The target is the sigma factor-binding protein Crl from Gammaproteobacteria, and the binder is an 85-residue minibinder. Every structure and every conclusion about binding here comes from computational prediction, not from measurement.

Target sequence: MTTDTVTHRKLVRKFTAIGPYLREAKSNESEYFFDCLAVCASAKALPEAREFWGWWLMLTTEDSQNFEFHYQLGFFDASGQWQERALPKKHEAEVARTLRDFYDKLGSCMNSLSLSIRPSPALGNNHLLSAA

Starting design: MKKEKLYKAIKKIMLENKEKVLEVVELASSGDPEANYRFEMFFYNVYRYYKDNNKAPSEKVSIEEFYEIFKETFKEFLEEYKKEQ

Predicted structure:
């Protein structure tokens, strides 16, 4: 190894700079959890009752050098709880845009730290980000 | 006090995410038709982020209170951007 191991604290700081997506309470030295509210599903609801289409993404590592990611697209209810639901066709493009934008920034961040990232085998070969 | 504490927290988040703030500010300044949408989605993601990272939420903050302070804080960044134009 030609560089020092990147600490959990440094990763938290770097990942937070990408945007307001990192969930520190769901993250630790081996797991980093992100989520994003991409599209409002109920624009006419009161703000506290609004629901959203979006995604979550988890980074995992066993050596703090090589990371795997997996993610799901779905639904966040008014209490913030995630549910696995198929996206409405009209929102697929915007949800994909937000995920792609995040993934590109995550990749740049990881590369700047000399860390590797790859899709988890659990995603298979035909997931949204594989076309990049 | 509640308002001052909330303002400091929101400003810290915006300073940590300056590139995202600039993106939304630029859309708002240019009159881009997506500006209101991008502002509202930025708001909801910041609100969610704040709630999840505030480990001692003994002071209840309504989304309306948070939104008012969020708007005031964002206006400071918008005014700074406009002065630089």
């Amino acid at each position: 190894m030609t560089t020092d191991t990147v600490t959990h604290r440094k990763l938290v700081r770097k990942f937070t700079a990408i945007g307001p997506y990192l969930r520190e309470a769901k993250s630790n030295e081996s797991e980093y959890f992100f989520d994003c509210l991409a599209v409002c599903a109920s624009a006419k609801a009161l703000p506290e009752a609004r629901e959203f289409w979006g995604w979550w993404l988890m980074l995992t590592t066993e050596d703090s050098q090589n990371f795997e990611f997996h993610y799901q697209l779905g639904f966040f209810d008014a209490s913030g709880q995630w549910q696995e639901r198929a996206l409405p066709k009209k929102h697929e493009a915007e949800v994909a845009r937000t995920l792609r934008d995040f993934y590109d920034k995550l990749g740049s961040c990881m590369n700047s730290l000399s860390l590797s990232i790859r899709p988890s085998p659990a995603l298979g070969n035909n997931h949204l980000l594989s076309a990049a | 006090m509640k308002k001052e504490k909330l303002y400091k927290a929101i400003k810290k988040i915006m300073l940590e995410n300056k590139e995202k703030v600039l993106e939304v500010v630029e859309l708002a300044s240019s009159g881009d038709p997506e500006a209101n949408y991008r502002f509202e989605m930025f708001f909801y993601n910041v609100y969610r982020y704040y709630k999840d990272n505030n480990k001692a939420p003994s002071e209840k903050v309504s989304i309306e209170e948070f939104y008012e302070i969020f708007k005031e804080t964002f206006k400071e960044f918008l005014e700074e951007y406009k002065k630089e134009q």

The starting design sits mainly on its third helix. Binder Y37, M41, Y44, N45 and R48 face the target strand running from D35 to C40 and its neighbours, including F52, F76 and the loop residue R50. Binder F42, V46 and Y49 gather around P20 in a target loop, which binder N17 also reaches. At the margins, binder D52 forms a salt bridge with target R23, and I63 of the fourth helix rests against target P47. The starting design is the current lead until a variant replaces it.

## Variant 1: N45Q

Binder N45, in helix 3, packs against target Y21 and L37 and hydrogen-bonds to the L37 backbone. Glutamine keeps the amide and adds one methylene. The variant is far inferior by the score.

Q45 bonds to the backbone of target P20, D35 and L37 and packs against P20 and Y21, while binder Y37 moves its backbone bond from target A38 to C40. That shift suggests the longer side chain displaces the helix, at a cost the added bonds do not repay.

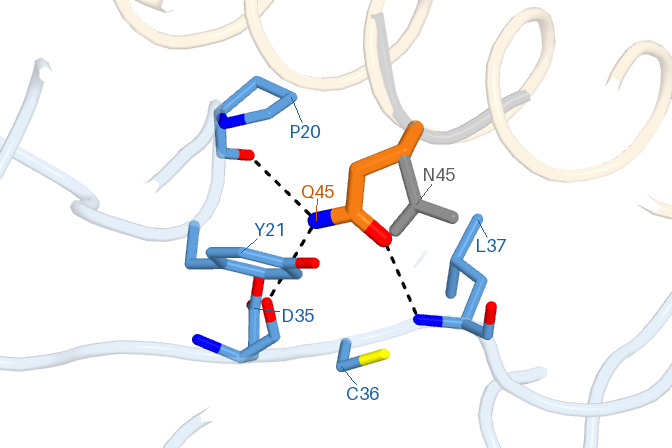
N45Q near target P20, Y21, D35, C36 and L37, with the old side chain in gray, the new one in orange and target residues in blue. Dashes in these pictures mark polar contacts in a single prediction; the text follows the consensus of the predictions, so the two can differ.

## Variant 2: Y37D

Binder Y37 hydrogen-bonds to the backbone of target A38 and to E94, against which it also packs. With aspartate here, the design is far inferior by the score.

The binder adopts a different pose, in which D37 only grazes target L22 through A25. Aspartate probably lacks the reach for the original contacts, and it would bring a negative charge toward target E94.

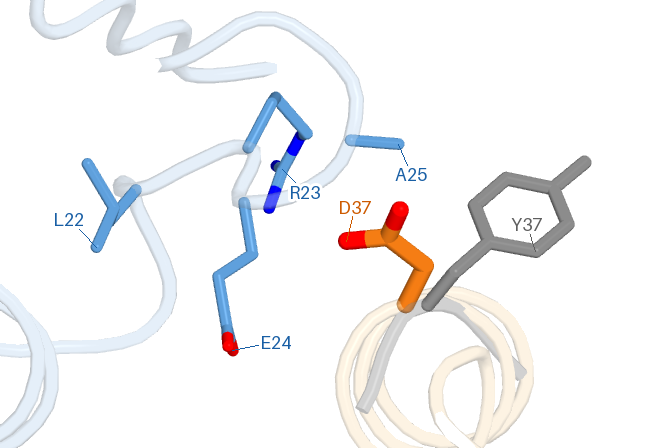
Y37D with target L22, R23, E24 and A25, the old binder laid onto the new pose.

## Variant 3: M41K

Binder M41 lies against target L37, A38, V39 and F52. Lysine is similarly long and flexible but carries a charge. By the score, the mutation is far inferior to the current lead.

The complex can no longer be placed with confidence. A likely cause is the cost of burying a charged group on this hydrophobic patch.

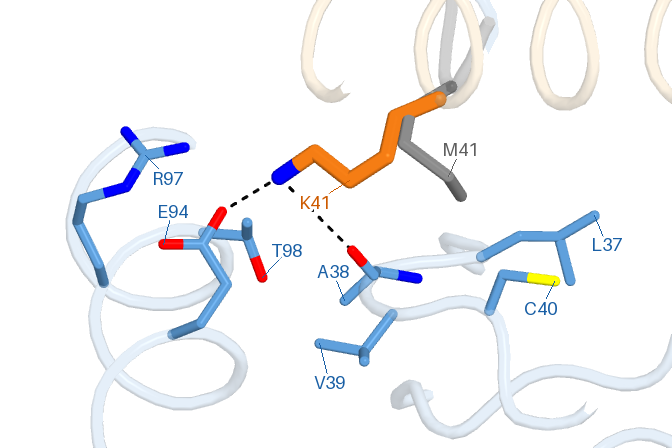
M41K with target L37, A38, V39, C40, E94, R97 and T98.

## Variant 4: M41A

Alanine keeps binder position 41 nonpolar while removing most of the side chain that covers target L37, A38, V39 and F52. The result is far inferior by the score.

A41 touches only target V39 and F52. Binder Y37 loses its bond to target A38, Y44 its bond to R50, and V46 its contact with P20. Salt bridges appear from binder E19 and E23 to target K105 and R97, though binder K20 also nears the like-charged R97. Together with lysine, this suggests the position needs both bulk and hydrophobicity.

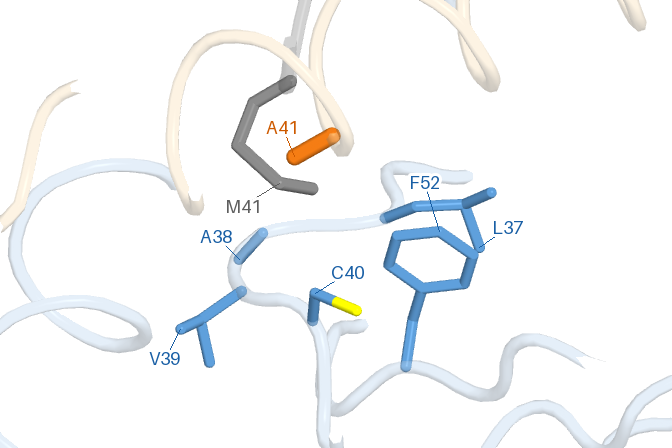
M41A with target L37, A38, V39, C40 and F52.

## Variant 5: Y44R

Binder Y44 hydrogen-bonds to target R50 and packs against R50 and F52. Substituting arginine gives a variant that is far inferior by the score.

No reliable pose emerges. The mutation removes an aromatic ring and puts a positive charge beside the target's arginine, and either could be responsible.

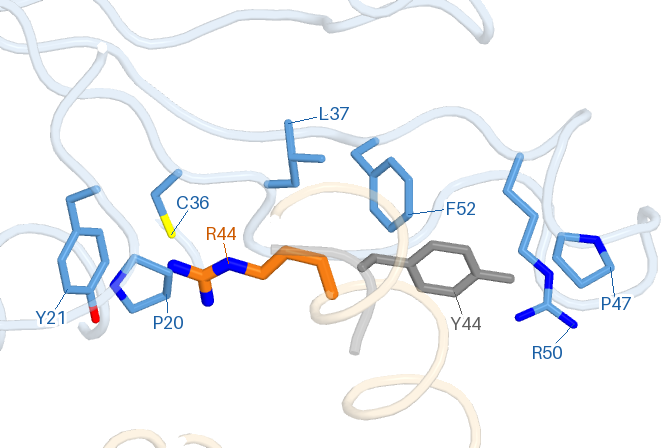
Y44R with target P20, Y21, C36, L37, P47, R50 and F52.

## Variant 6: N45M

Methionine replaces binder N45, which contacts target Y21 and L37, with a longer nonpolar chain. Against the current lead it is far inferior by the score.

The prediction settles on no dependable arrangement. Methionine cannot reproduce the amide's bond to the target L37 backbone and, like glutamine, may be too long.

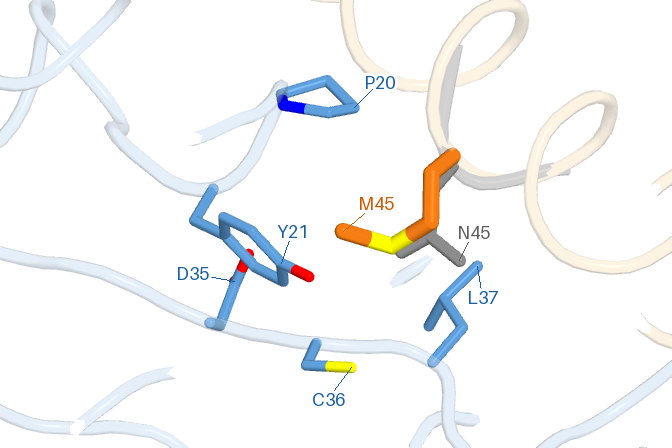
N45M with target P20, Y21, D35, C36 and L37.

## Variant 7: N53Q

Binder N53, in helix 3, only brushes target L22 and E24. Lengthening it to glutamine proves far inferior by the score.

The binder's placement becomes uncertain. The old residue's faint contacts do not explain so large an effect.

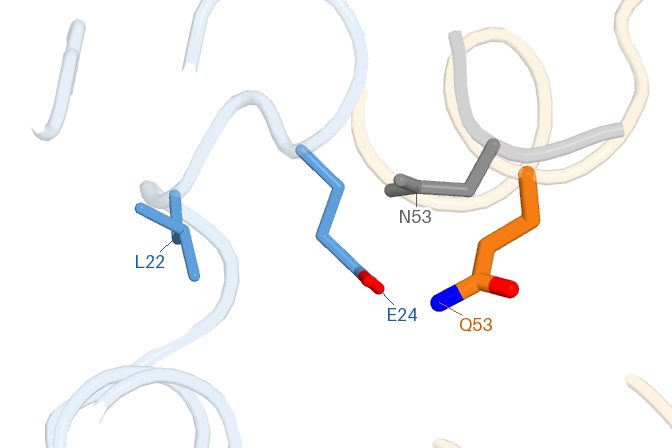
N53Q with target L22 and E24, the variant laid onto the earlier design's pose.

## Variant 8: N45L

Leucine is close to binder N45 in size and shape, but offers only hydrocarbon to target Y21 and L37. This variant is far inferior by the score.

It yields no trustworthy pose. Since leucine reaches about as far as asparagine, the missing hydrogen bond to the target L37 backbone is a plausible cause. Position 45 seems to need polarity as well as a short side chain.

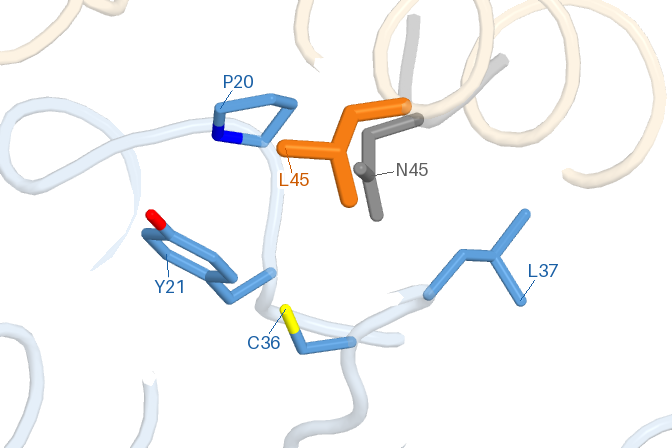
N45L with target P20, Y21, C36 and L37.

## Variant 9: N17G

Binder N17, in the loop between helices 1 and 2, bonds to the backbone of target G19 and packs against G19 and P20. Glycine removes the side chain. The variant is superior by the score and becomes the current lead, so N17G is carried forward.

G17 makes only glancing contact with target T16, A17 and G19, so its own contacts do not account for the gain. Glycine may let the binder loop turn more easily or lie closer to the target.

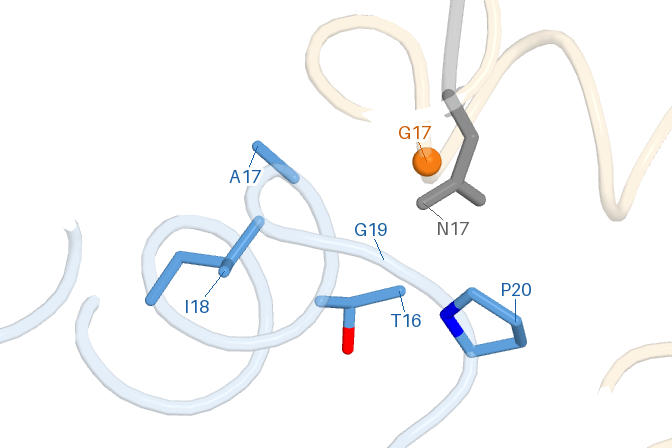
N17G with target T16, A17, I18, G19 and P20.

## Variant 10: R48N

Binder R48 forms a salt bridge with target D35, bonds to the G80 backbone and packs against L37 and F76, although it lies near the like-charged R23. With the shorter, neutral asparagine, the design is far inferior by the score.

The pose changes, and N48 instead bonds to the backbone of target L37 and C40 and packs against V39, C40 and F52. Arginine's reach and charge probably help fix the helix in position, outweighing any repulsion from target R23.

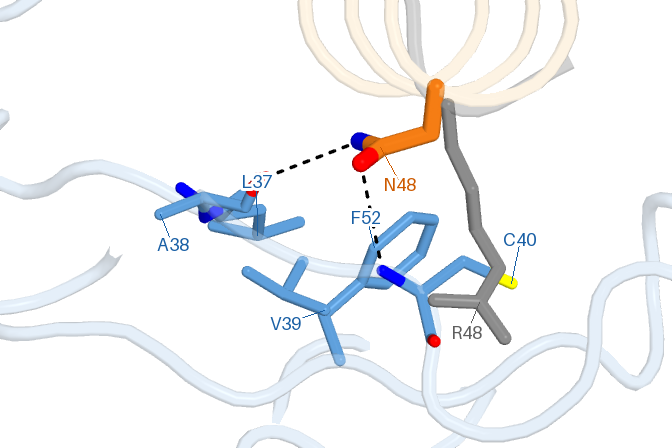
R48N with target L37, A38, V39, C40 and F52, the old binder laid onto the new pose.

## Variant 11: G17S

Binder G17 lightly touches target T16, A17 and G19, and serine gives it a small polar side chain. By the score, this is far inferior to the current lead.

S17 bonds to the target T16 backbone and packs against G19. Elsewhere, binder E19 loses its packing with target A17, M41 with L37, and N45 with Y21. Glycine outranks both serine and asparagine, which suggests that a side chain here interferes with how the rest of the binder sits.

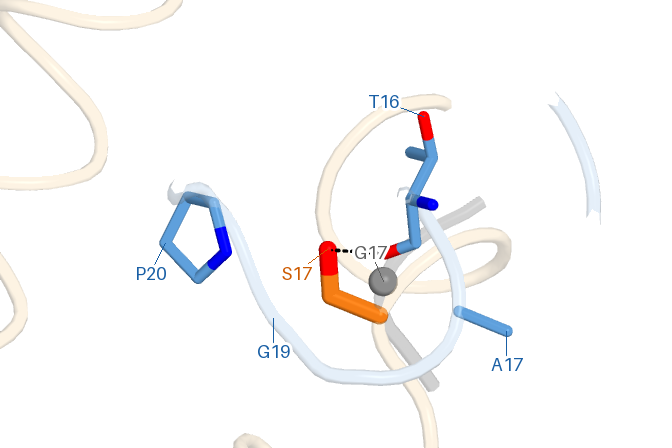
G17S with target T16, A17, G19 and P20.

## Variant 12: A9I

Binder A9, in helix 1, has no persistent contact with the target. Isoleucine adds a larger, branched hydrophobic side chain. The mutation is superior by the score, and the current lead now carries both A9I and N17G.

I9 also stays clear of the target, but binder K20 gains packing against target G19. The benefit is presumably indirect, perhaps through firmer packing within the binder.

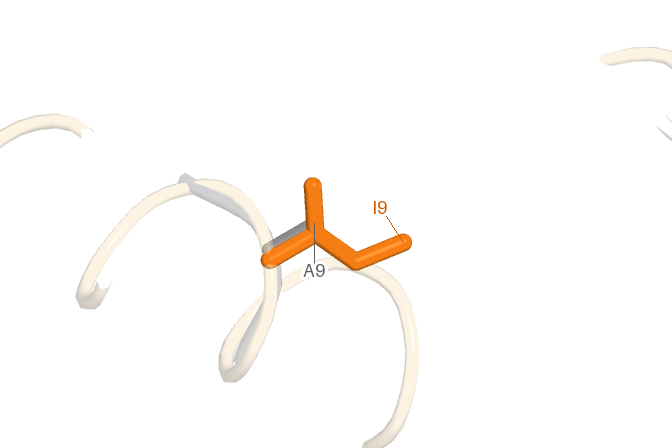
A9I, with no target residue close enough to be drawn.

## Variant 13: N45Q

Glutamine is now tested at binder position 45 alongside A9I and N17G. In the current lead, N45 still packs against target Y21 and L37 and bonds to the L37 backbone. The variant is far inferior by the score.

Q45 again bonds to the backbone of target P20, D35 and L37, this time packing against P20 and C36. Binder K20 loses its contact with target G19, Y37 its bond to E94, and V46 its contact with P20. In both backgrounds, the extra length appears to disturb neighbouring interactions.

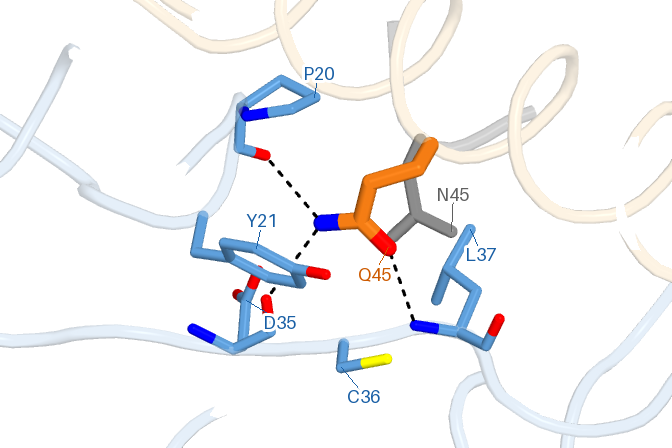
N45Q with target P20, Y21, D35, C36 and L37.

## Variant 14: K55L

Binder K55 lies in the loop after helix 3 and makes no lasting target contact. Exchanging it for the hydrophobic leucine is inferior by the score.

L55 does not engage the target either. Binder Y44 gains packing against target R50, while K20 loses it with G19 and R48 with R23. These distant changes leave the cause unclear, though leucine may suit a possibly exposed loop less well than lysine.

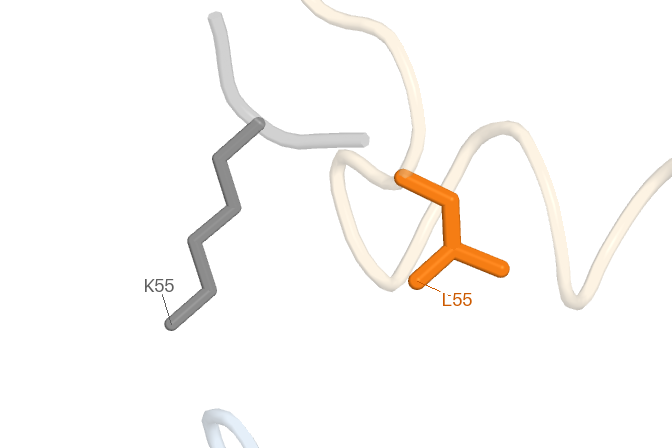
K55L, the old binder laid onto the new pose, with no target residue close enough to be drawn.

## Variant 15: K18R

Binder K18, in helix 2, just grazes target A17, and arginine preserves its positive charge. The variant is about level with the current lead by the score and is not carried forward.

R18 makes the same faint contact, as might be expected of a conservative mutation at the rim.

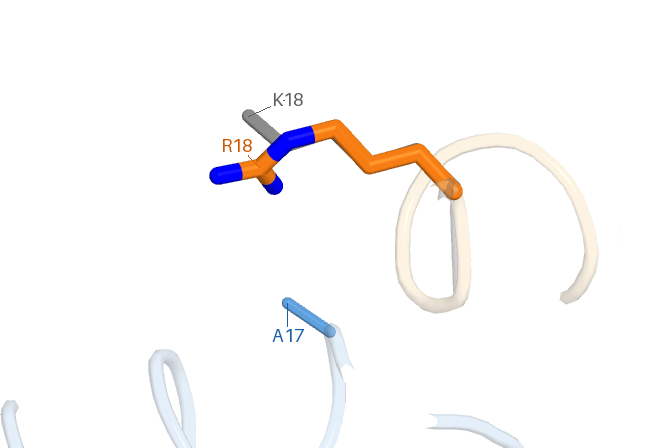
K18R with target A17.

## Variant 16: Y44D

In the current lead, binder Y44 hydrogen-bonds to target R50 and packs against F52. Aspartate is much smaller and negatively charged. It is far inferior by the score.

D44 forms a salt bridge with target R50 and still touches F52, while binder R48 loses its packing against target R23. With both charges faring poorly here, the likely requirement is tyrosine's broad ring and neutral hydroxyl.

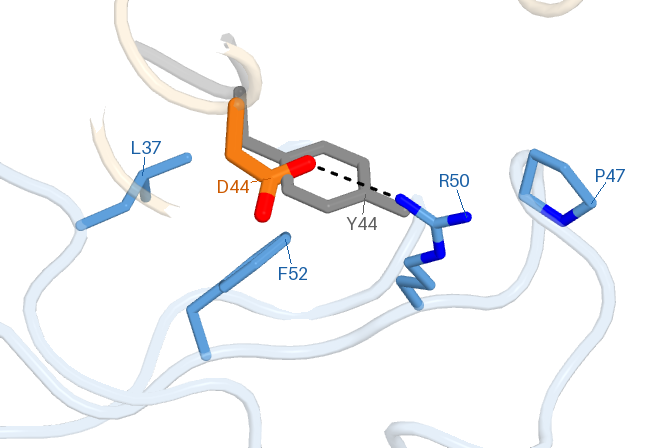
Y44D with target L37, P47, R50 and F52.

## Variant 17: E16R

Binder E16, at the end of helix 1, shares a backbone-to-backbone hydrogen bond with target A17. Reversing its charge with arginine leaves the design far inferior by the score.

No well-defined pose is predicted. Arginine could in principle make the same backbone bond, so that contact does not explain the loss. The new charge may unsettle the adjoining binder loop.

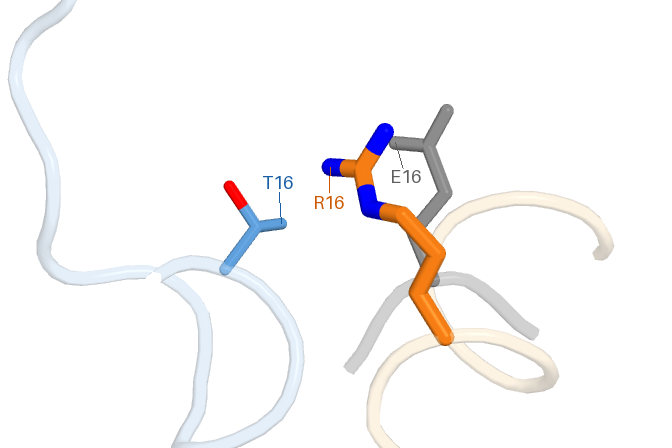
E16R with target T16, the variant laid onto the earlier design's pose.

## Variant 18: N45W

Tryptophan puts a large double ring where binder N45 meets target Y21 and bonds to the L37 backbone. By the score, the variant is far inferior.

The binder has no convincing placement. The ring is probably too large for a site where glutamine, methionine and leucine also fare poorly.

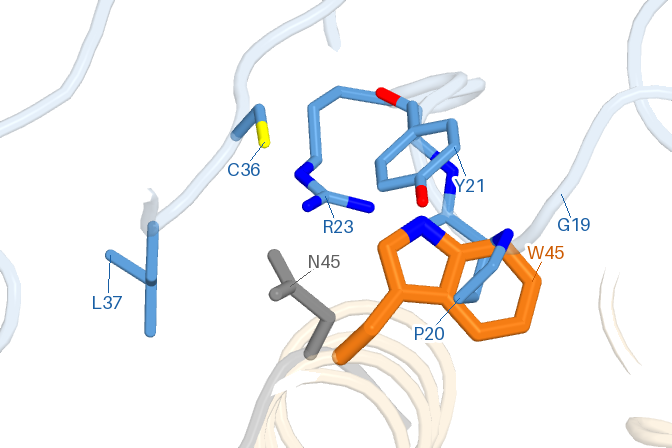
N45W with target G19, P20, Y21, R23, C36 and L37, the variant laid onto the earlier design's pose.

## The final design and what Crl wants

The best design overall carries A9I and N17G. It is far superior to the start by the score, and its interface is predicted with confidence.

Final design: MKKEKLYKIIKKIMLEGKEKVLEVVELASSGDPEANYRFEMFFYNVYRYYKDNNKAPSEKVSIEEFYEIFKETFKEFLEEYKKEQ

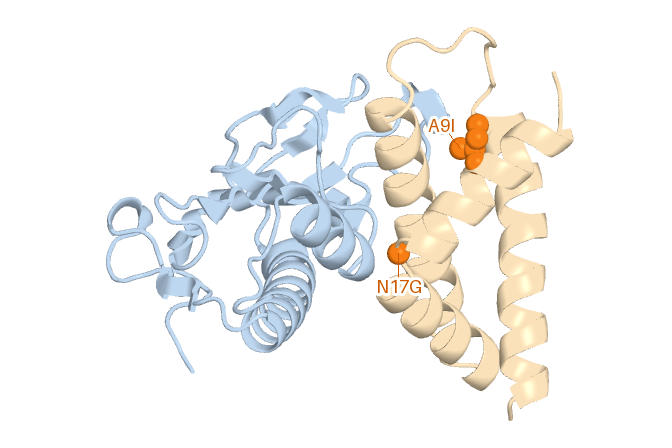
The whole final complex, with the target pale blue, the binder pale orange and the side chains that differ from the start as orange spheres.

The predictions favor keeping the contact face of binder helix 3 intact. Position 41 wants a long nonpolar side chain over target L37, A38, V39 and F52. Position 45 wants asparagine, short and able to bond to the target L37 backbone. Tyrosine suits position 37, reaching target A38 and E94, and position 44, meeting R50 and F52. Arginine at 48 spans target D35, F76 and G80. Binder F42, V46 and Y49 cover target P20, although none is tested by mutation.

Beyond that helix, the predictions favor glycine at binder position 17 and isoleucine at 9. In the final model, binder E16, E19 and K20 lie along target A17 to Y21, while binder E23 and E40 form salt bridges with target K105 and R50.

The predictions disfavor charged replacements at binder positions 37, 41 and 44, shrinking 41 or 48, and longer or nonpolar side chains at 45. Even at the periphery, E16R, N53Q and K55L are best avoided. An added hydrogen bond or salt bridge does not by itself improve predicted binding, and it appears to matter more that the surrounding contacts stay in place.